The target is the ImmA/IrrE family metallo-endopeptidase from Brevundimonas diminuta.

Target sequence: MPMKPRKDSLTIIKDHWDQMPVPVEKIAAEIGLGPVYEAMPEGISGAIRRKPDGDYEIVVNSLQGVQRQRFTIAHEIGHYIYHRDLLGRGTGDTLAFRAEGTRYPNPHIGPREEREANAVAANMLMPTHHIKALKAEGVTDPSAMAKRLGVSTPAMRIKLGLPPYPDLFG

Starting minibinder sequence: MTKKEIKKALKELVKENKEIFETLPPDEDLAGVAYKLAKKKSNGKYKKLEKDLSKFGNKGPMIVANVVSLVF

Here is the predicted structure of the unmutated complex.
């Protein structure tokens, strides 16, 4: 299903995309999406929700590490840009819903939209031009590259086509 | 269980709980949570797998994440 992202949101991303690491919190703020940080139960990363004034905001679990928070922000930006017509009141954490059966699922945001939002987040935080620049500098170790891009090593490894962890059985 | 048997059993668990795993972001904490919840839904069908994985301590969620990446 094709999506037509808003040009001004994409322009904001492009204005910051050459920075390393990509300043996803600033991007969200300039789009007008917060973020706000709130303590949440373990296993819940965050959401995008509709405010009383009709605008949206990203809520991020304040108890999670910075790399995870950055990925969550990028993920929710992806929903804002590509799934805006489906948002309604916003999203709940789909993983928590499927596992716990909580009462606030967004029935229009399913597995495909979640995979798309994850792909958008990965591409936003780990763009090819940064990966190429780091390789040209001699930075090829996934952990070192992940540190430069402000992402987790497992996320970086998956972006590079590797299993998230080395073979742990030997 | 052998390494091969653990991987096979884990692939079956992932396939049986596809909707939980296919939306998983690349974060070991969420893989561990999804794995734990999938085992609850299977009514303990995978207790031997859980026992064998617990011998790896905190590497259990990492093993799950690697298998998830192979399935999807």
């Amino acid at each position: 299903m094709p999506m037509k992202p808003r040009k001004d949101s994409l322009t904001i991303i492009k204005d910051h995309w050459d920075q390393m690491p990509v300043p996803v919190e600033k991007i969200a703020a300039e789009i007008g999406l917060g973020p706000v940080y709130e303590a949440m139960p373990e296993g819940i990363s965050g959401a995008i929700r509709r405010k009383p004034d009709g605008d949206y905001e990203i809520v991020v679990n304040s108890l999670q590490g910075v790399q995870r928070q950055r990925f969550t922000i990028a993920h929710e930006i992806g929903h804002y840009i590509y799934h805006r017509d489906l948002l309604g009141r916003g999203t709940g954490d789909t993983l928590a819903f499927r596992a716990e059966g909580t009462r606030y699922p967004n029935p229009h945001i399913g597995p495909r939209e979640e995979r798309e939002a994850n792909a958008v987040a990965a591409n936003m935080l780990m763009p090819t031009h940064h990966i190429k620049a780091l390789k040209a500098e001699g930075v090829t170790d996934p952990s070192a590259m992940a540190k430069r891009l402000g992402v987790s090593t497992p996320a970086m490894r998956i972006k590079l086509g590797l299993p998230p962890y080395p073979d742990l059985f030997g | 269980m052998t390494k091969k048997e653990i991987k096979k059993a884990l692939k079956e668990l992932v396939k049986e709980n596809k909707e939980i795993f296919e939306t998983l972001p690349p974060d070991e904490d969420l893989a561990g949570v999804a794995y734990k919840l999938a085992k609850k839904k299977s009514n303990g069908k995978y207790k031997k797998l859980e026992k064998d994985l617990s011998k790896f301590g905190n590497k259990g969620p990492m093993i799950v994440a690697n298998v998830v990446s192979l399935v999807f």

Every statement here about how well a design binds rests on a computed judgement of its modelled interface; neither the structures nor the outcomes have been measured.

### Methionine at position 22

Near the end of the binder's helix 1, Glu22 lies against the target's Arg115 and forms a salt bridge with it. Is p.Glu22Met predicted to help or hurt the interaction with the target?

Hurt, according to the prediction, so the starting design remains the working design. The model does not settle on a reliable placement for the variant, so its new contacts cannot be read. A likely reason is that methionine, long and nonpolar, is a poor partner for a charged arginine.

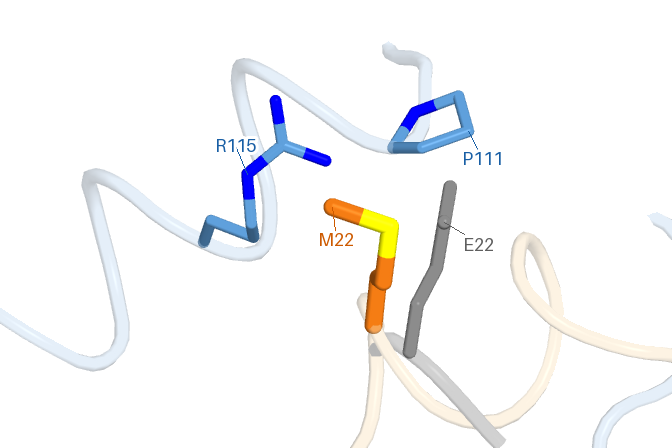
Close-up of p.Glu22Met, with the old side chain in gray, the new one in orange and the target's Pro111 and Arg115 in blue. Dashes in these pictures mark polar contacts in a single prediction; the text counts only contacts that most of the models share.

### Valine at position 62

Met62, in the binder's helix 4, rests on the target's Tyr165 and Leu168. Is the p.Met62Val variant predicted to be a stronger binder?

No, it is predicted to be a weaker one, and the mutation is dropped. No dependable arrangement emerges for Val62, so which contacts survive is unknown. Valine is also nonpolar but shorter, so it probably fills less of the space beside Tyr165 and Leu168.

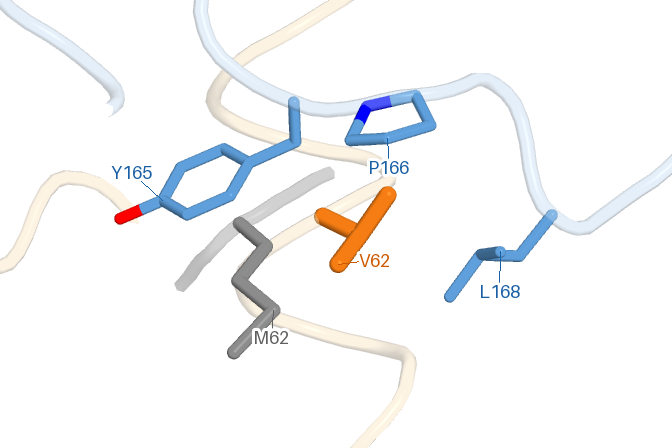
Close-up of p.Met62Val, with the target's Tyr165, Pro166 and Leu168.

### Phenylalanine at position 28

Glu28 sits in the loop between the binder's helices 1 and 2, against the target's Tyr165. Is the p.Glu28Phe variant going to bind the target worse, by prediction?

Yes, worse, and the working design stays as it is. The variant's pose is too uncertain to show what Phe28 would touch. An aromatic ring might seem a natural neighbor for a tyrosine, but here the larger, uncharged side chain is probably a poor replacement for glutamate.

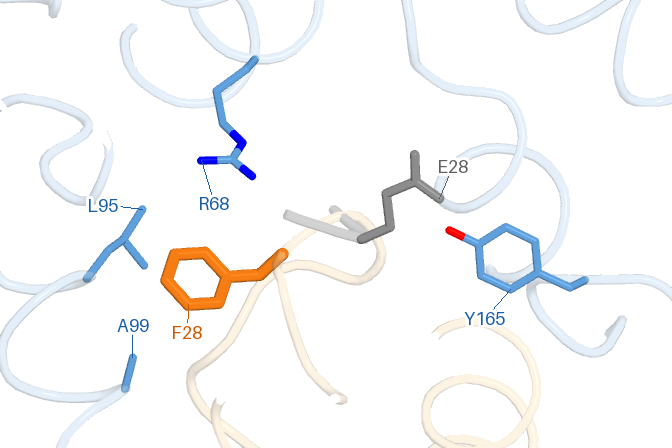
Close-up of p.Glu28Phe, with the target's Arg68, Leu95, Ala99 and Tyr165.

### Threonine at position 20

Ile20 is in the binder's helix 1 and has no lasting contact with the target. Would you kindly say whether the p.Ile20Thr variant is a predicted gain or loss for binding?

Seemingly a gain: the candidate is predicted to bind better, and it becomes the working design. Thr20 makes no steady contact with the target either. Elsewhere, the binder's Ala31 now rests on the target's Tyr165. That is a modest change, and the contacts do not explain how a more polar residue at position 20 brings it about.

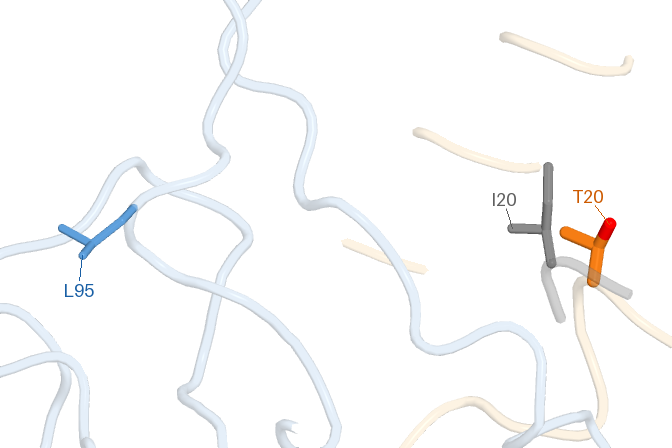
Close-up of p.Ile20Thr, with the target's Leu95.

### Glutamine at position 61

Pro61 lies early in the binder's helix 4, without a steady contact to the target. Comment on whether p.Pro61Gln is predicted to favor or disfavor binding.

It strongly disfavors binding, by prediction, and Pro61 is retained. The modelled complex loses its definition, so no contacts can be assigned to Gln61. Since Pro61 had none to lose, the harm may come through the binder's own shape: proline restricts the backbone in a way glutamine does not.

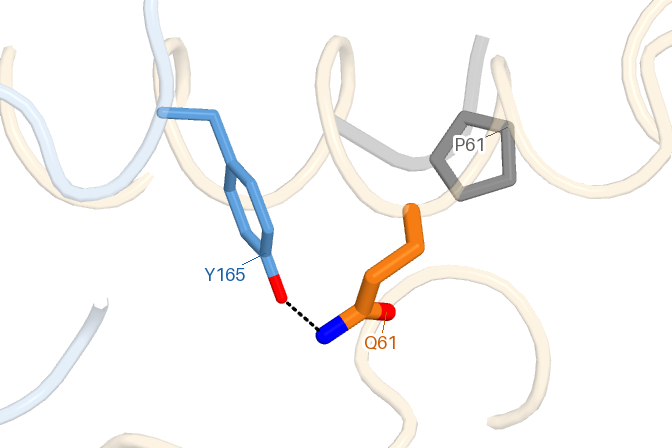
Close-up of p.Pro61Gln, with the target's Tyr165.

### Phenylalanine at position 28, now beside Thr20

The same mutation can be asked of the new working design. There, Glu28 only brushes the target's Gly65, Gln67, Arg68, Ser152 and Tyr165. Is p.Glu28Phe predicted to help or hurt in this setting?

Hurt, and by a large margin in the prediction; Glu28 stays. Again the variant has no trustworthy pose. The inference from the earlier attempt still fits: a bulky, uncharged ring seems unsuited to a place where glutamate lies near polar groups and the positive Arg68.

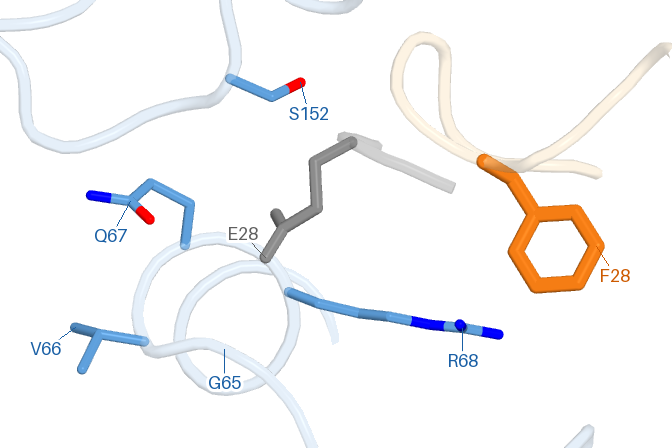
Close-up of p.Glu28Phe, the variant laid onto the earlier design's pose, with the target's Gly65, Val66, Gln67, Arg68 and Ser152.

### Arginine at position 65

Ala65, in the binder's helix 4, packs against the target's Tyr165. Is the p.Ala65Arg variant predicted to be a stronger binder?

No, it is predicted to bind about as well, and the working design is not replaced. Arg65 keeps the contact with Tyr165 and adds one with the target's Pro164, while the binder's neighboring Asn66 lets go of Pro164. One contact gained and one lost may roughly cancel.

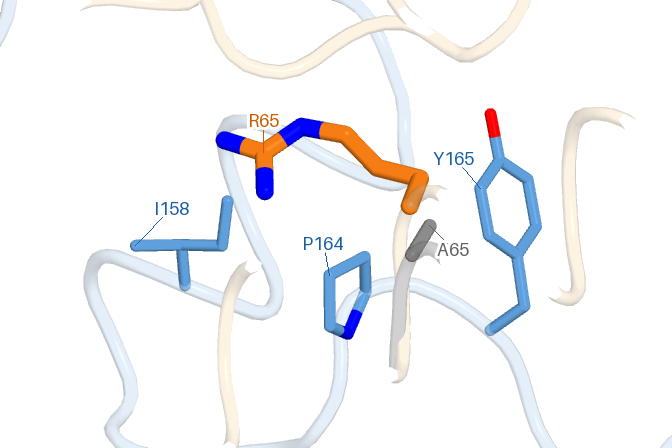
Close-up of p.Ala65Arg, with the target's Ile158, Pro164 and Tyr165.

### Arginine at position 59

Lys59, at the start of the binder's helix 4, has only a slight contact with the target's Leu168. Is the p.Lys59Arg variant going to bind the target worse, by prediction?

Yes, far worse, so Lys59 is kept. The model offers no firm position for Arg59. Both side chains are long and positively charged, so a lost charge cannot be the reason, and the contacts do not supply another.

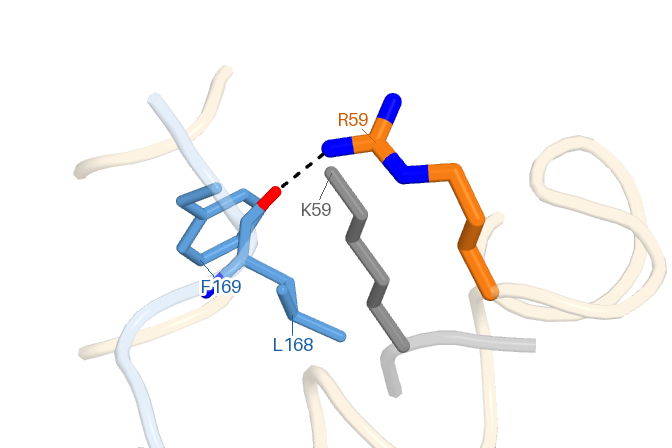
Close-up of p.Lys59Arg, with the target's Leu168 and Phe169.

### Tyrosine at position 59

The same lysine, lightly touching the target's Leu168, can instead give way to an aromatic residue. Would you say the p.Lys59Tyr variant is a predicted gain or loss for binding?

Seemingly a loss, and a large one; the working design is unchanged. Tyr59 has no well-defined place in the model. Tyrosine removes the positive charge, but arginine keeps it and is also predicted to do far worse, so charge alone does not account for this position.

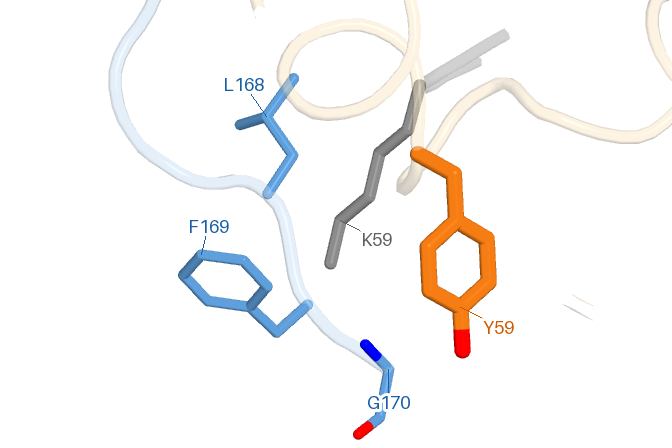
Close-up of p.Lys59Tyr, the variant laid onto the earlier design's pose, with the target's Leu168, Phe169 and Gly170.

### Valine at position 65

Back in helix 4, the binder's Ala65 still packs against the target's Tyr165. Comment on whether p.Ala65Val is predicted to favor or disfavor binding.

It strongly disfavors binding, by prediction, and alanine remains. The interface is not modelled clearly enough to list contacts for Val65. Added size cannot be the whole reason, because the much larger arginine is predicted to do about as well as alanine. The cause stays open.

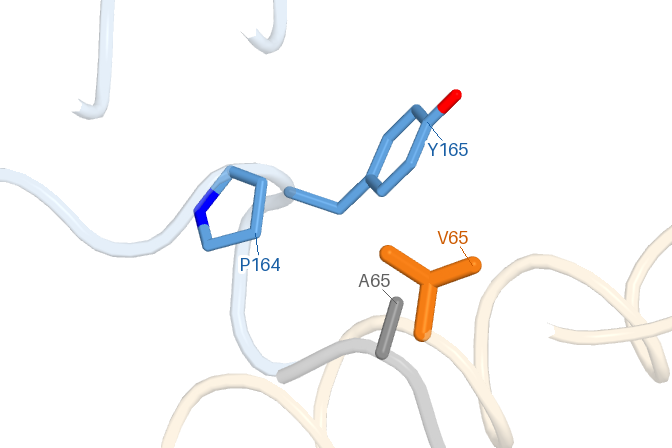
Close-up of p.Ala65Val, with the target's Pro164 and Tyr165.

### Threonine at position 22

In the working design, the binder's Glu22 still packs on the target's Arg115 and holds its salt bridge. Is p.Glu22Thr predicted to help or hurt?

Help, and by a large margin; the mutation is carried forward. Thr22 gives up the salt bridge but still packs on Arg115. Nearby, Leu24 gains a backbone hydrogen bond to the target's Asn118, Pro26 moves from Ala155 to Asn118, and Asp27 replaces Pro25 against Phe71. A short, polar side chain may let this end of the helix and the following loop settle better than a long one does.

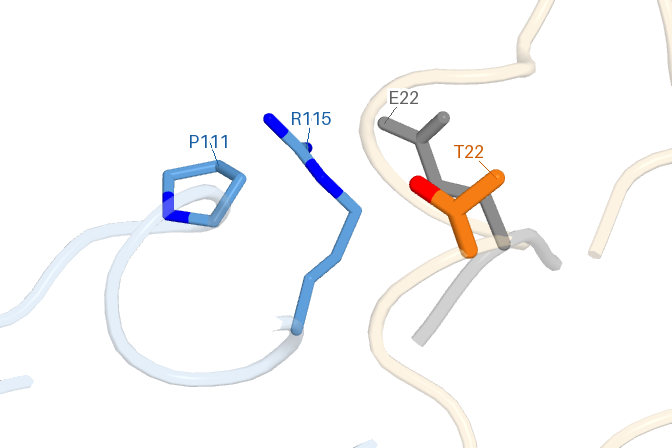
Close-up of p.Glu22Thr, with the target's Pro111 and Arg115.

### Alanine at position 62

The binder's Met62 continues to cover the target's Tyr165 and Leu168. Is the p.Met62Ala variant predicted to be a stronger binder?

No, a far weaker one, and Met62 stays. The model cannot place the variant with confidence. Alanine is smaller still than valine, which also fared worse, so both results fit a need for methionine's length.

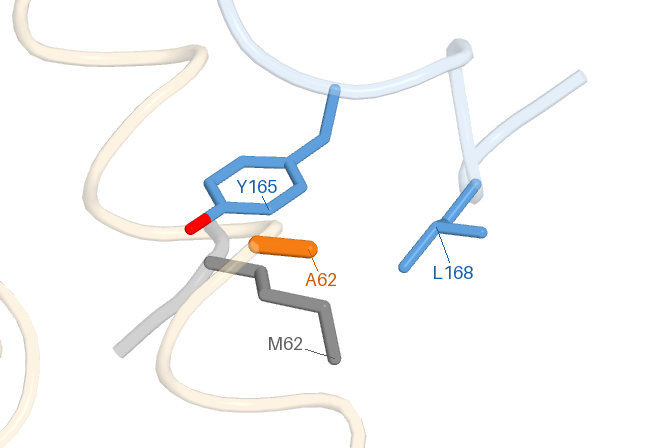
Close-up of p.Met62Ala, with the target's Tyr165 and Leu168.

### Glutamine at position 19

Glu19, in the binder's helix 1, packs against the target's Pro111. Is the p.Glu19Gln variant going to bind the target worse, by prediction?

Yes, far worse, and Glu19 is kept. Gln19 has no steady contact, and the whole pose shifts. Thr23 and Leu24 lose their backbone hydrogen bonds to the target's Asn118, and Pro26 trades Asn118 for Ala155. Glutamine is nearly the same size, so the missing negative charge may matter, though no contact shows how.

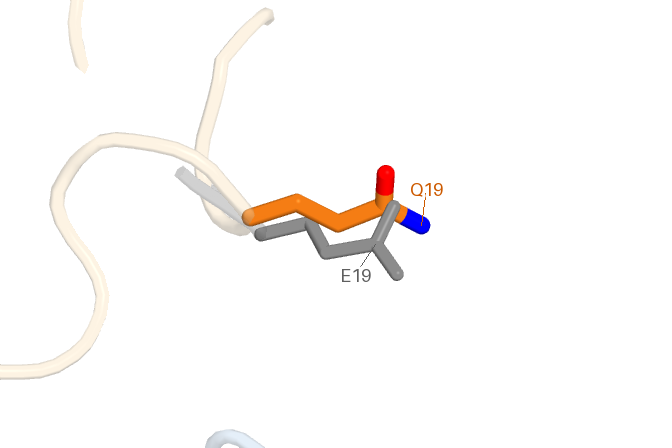
Close-up of p.Glu19Gln, the old binder laid onto the new pose, with no target residue close enough to be drawn.

### Glutamate at position 27

Asp27, in the binder's loop after helix 1, packs on the target's Phe71. Would you call the p.Asp27Glu variant a predicted gain or loss for binding?

Seemingly a large loss, so aspartate remains. Glu27 forms a salt bridge with the target's Arg68, yet its charge also comes near the like-charged Glu100. Around it, Leu24 loses its hydrogen bond to Asn118, and Pro26 leaves Asn118 and Ile158 for Ala155. The longer side chain probably disturbs the loop more than the new salt bridge repays.

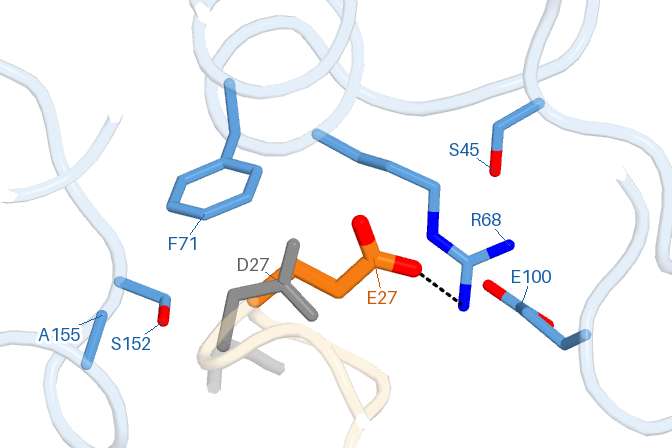
Close-up of p.Asp27Glu, with the target's Ser45, Arg68, Phe71, Glu100, Ser152 and Ala155.

### Methionine at position 26

Pro26, in the same binder loop, packs on the target's Phe71, Asn118 and Ile158. Comment on whether p.Pro26Met is predicted to favor or disfavor binding.

It strongly disfavors binding, by prediction, and proline stays. Met26 holds Phe71 and Ile158 but exchanges Asn118 for Ala155. Asp27 also loses Phe71, and Glu28 loses Ser152. Ala31 gains a backbone hydrogen bond to Tyr165, evidently not enough to compensate. Methionine is more flexible than proline, which may loosen the loop.

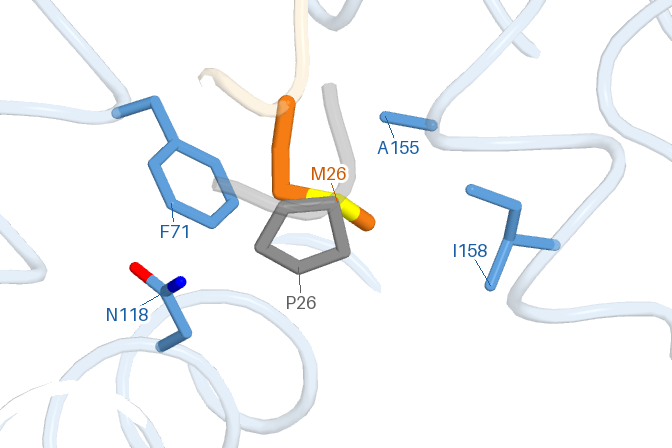
Close-up of p.Pro26Met, with the target's Phe71, Asn118, Ala155 and Ile158.

### Tryptophan at position 29

Asp29, at the start of the binder's helix 2, packs on the target's Arg68 and forms a salt bridge with it. Is p.Asp29Trp predicted to help or hurt?

Hurt, and by a large margin, so the working design stands. Trp29 still packs on Arg68 and reaches Gly43, but the salt bridge is gone, and the binder's Phe72 no longer rests on Ile158. A large, neutral ring probably cannot replace the negative charge facing Arg68.

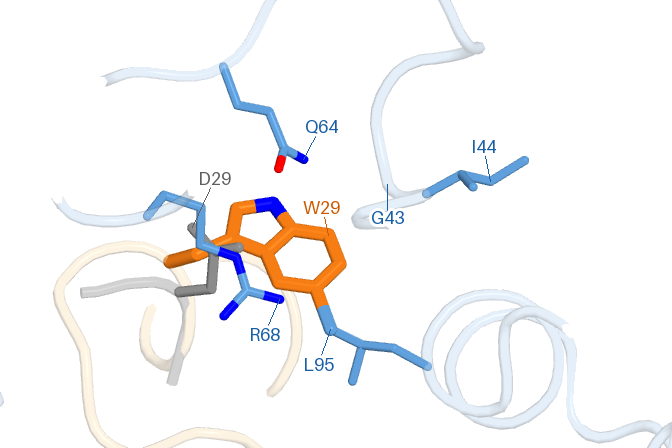
Close-up of p.Asp29Trp, with the target's Gly43, Ile44, Gln64, Arg68 and Leu95.

### Which design is the overall best?

It is the one carrying p.Ile20Thr and p.Glu22Thr. It is predicted to bind far better than the starting design, with a confidently modelled interface.

Final sequence: MTKKEIKKALKELVKENKETFTTLPPDEDLAGVAYKLAKKKSNGKYKKLEKDLSKFGNKGPMIVANVVSLVF

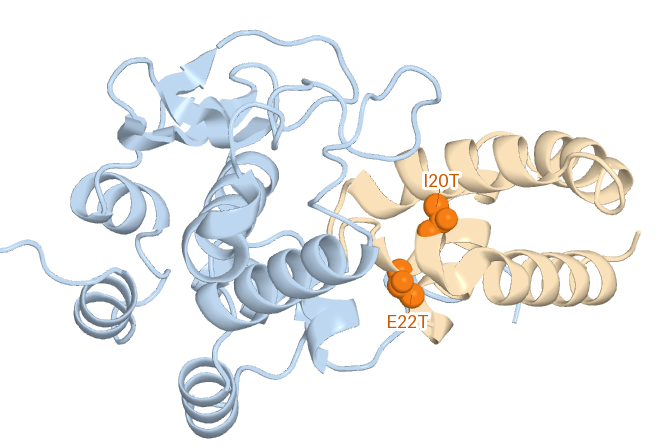
The whole final complex, with the target in pale blue, the binder in pale orange and the side chains that differ from the start as orange spheres.

### What does this target want from a binder?

The predictions favor a nonpolar side chain with methionine's length at position 62, over the target's Tyr165 and Leu168; valine and alanine both fall short. Beside it, position 65 accepts alanine or arginine against Tyr165, but not valine. Lysine is the best residue tried at position 59, for reasons that remain unclear, and Pro61 is best left alone.

At the other end of the interface, a short, polar threonine at position 22 suits Arg115 better than glutamate or methionine. Glu19 is worth keeping near Pro111. The loop that follows appears finely balanced: Pro26 against Phe71, Asn118 and Ile158, and Asp27 against Phe71, both lose out when replaced by longer side chains. Asp29 supplies a negative charge for Arg68, while phenylalanine at position 28 is to be avoided. Threonine at position 20 is favored without a clear contact to explain it.

A new contact, even a salt bridge, is no guarantee of a better prediction if its neighbors lose their places.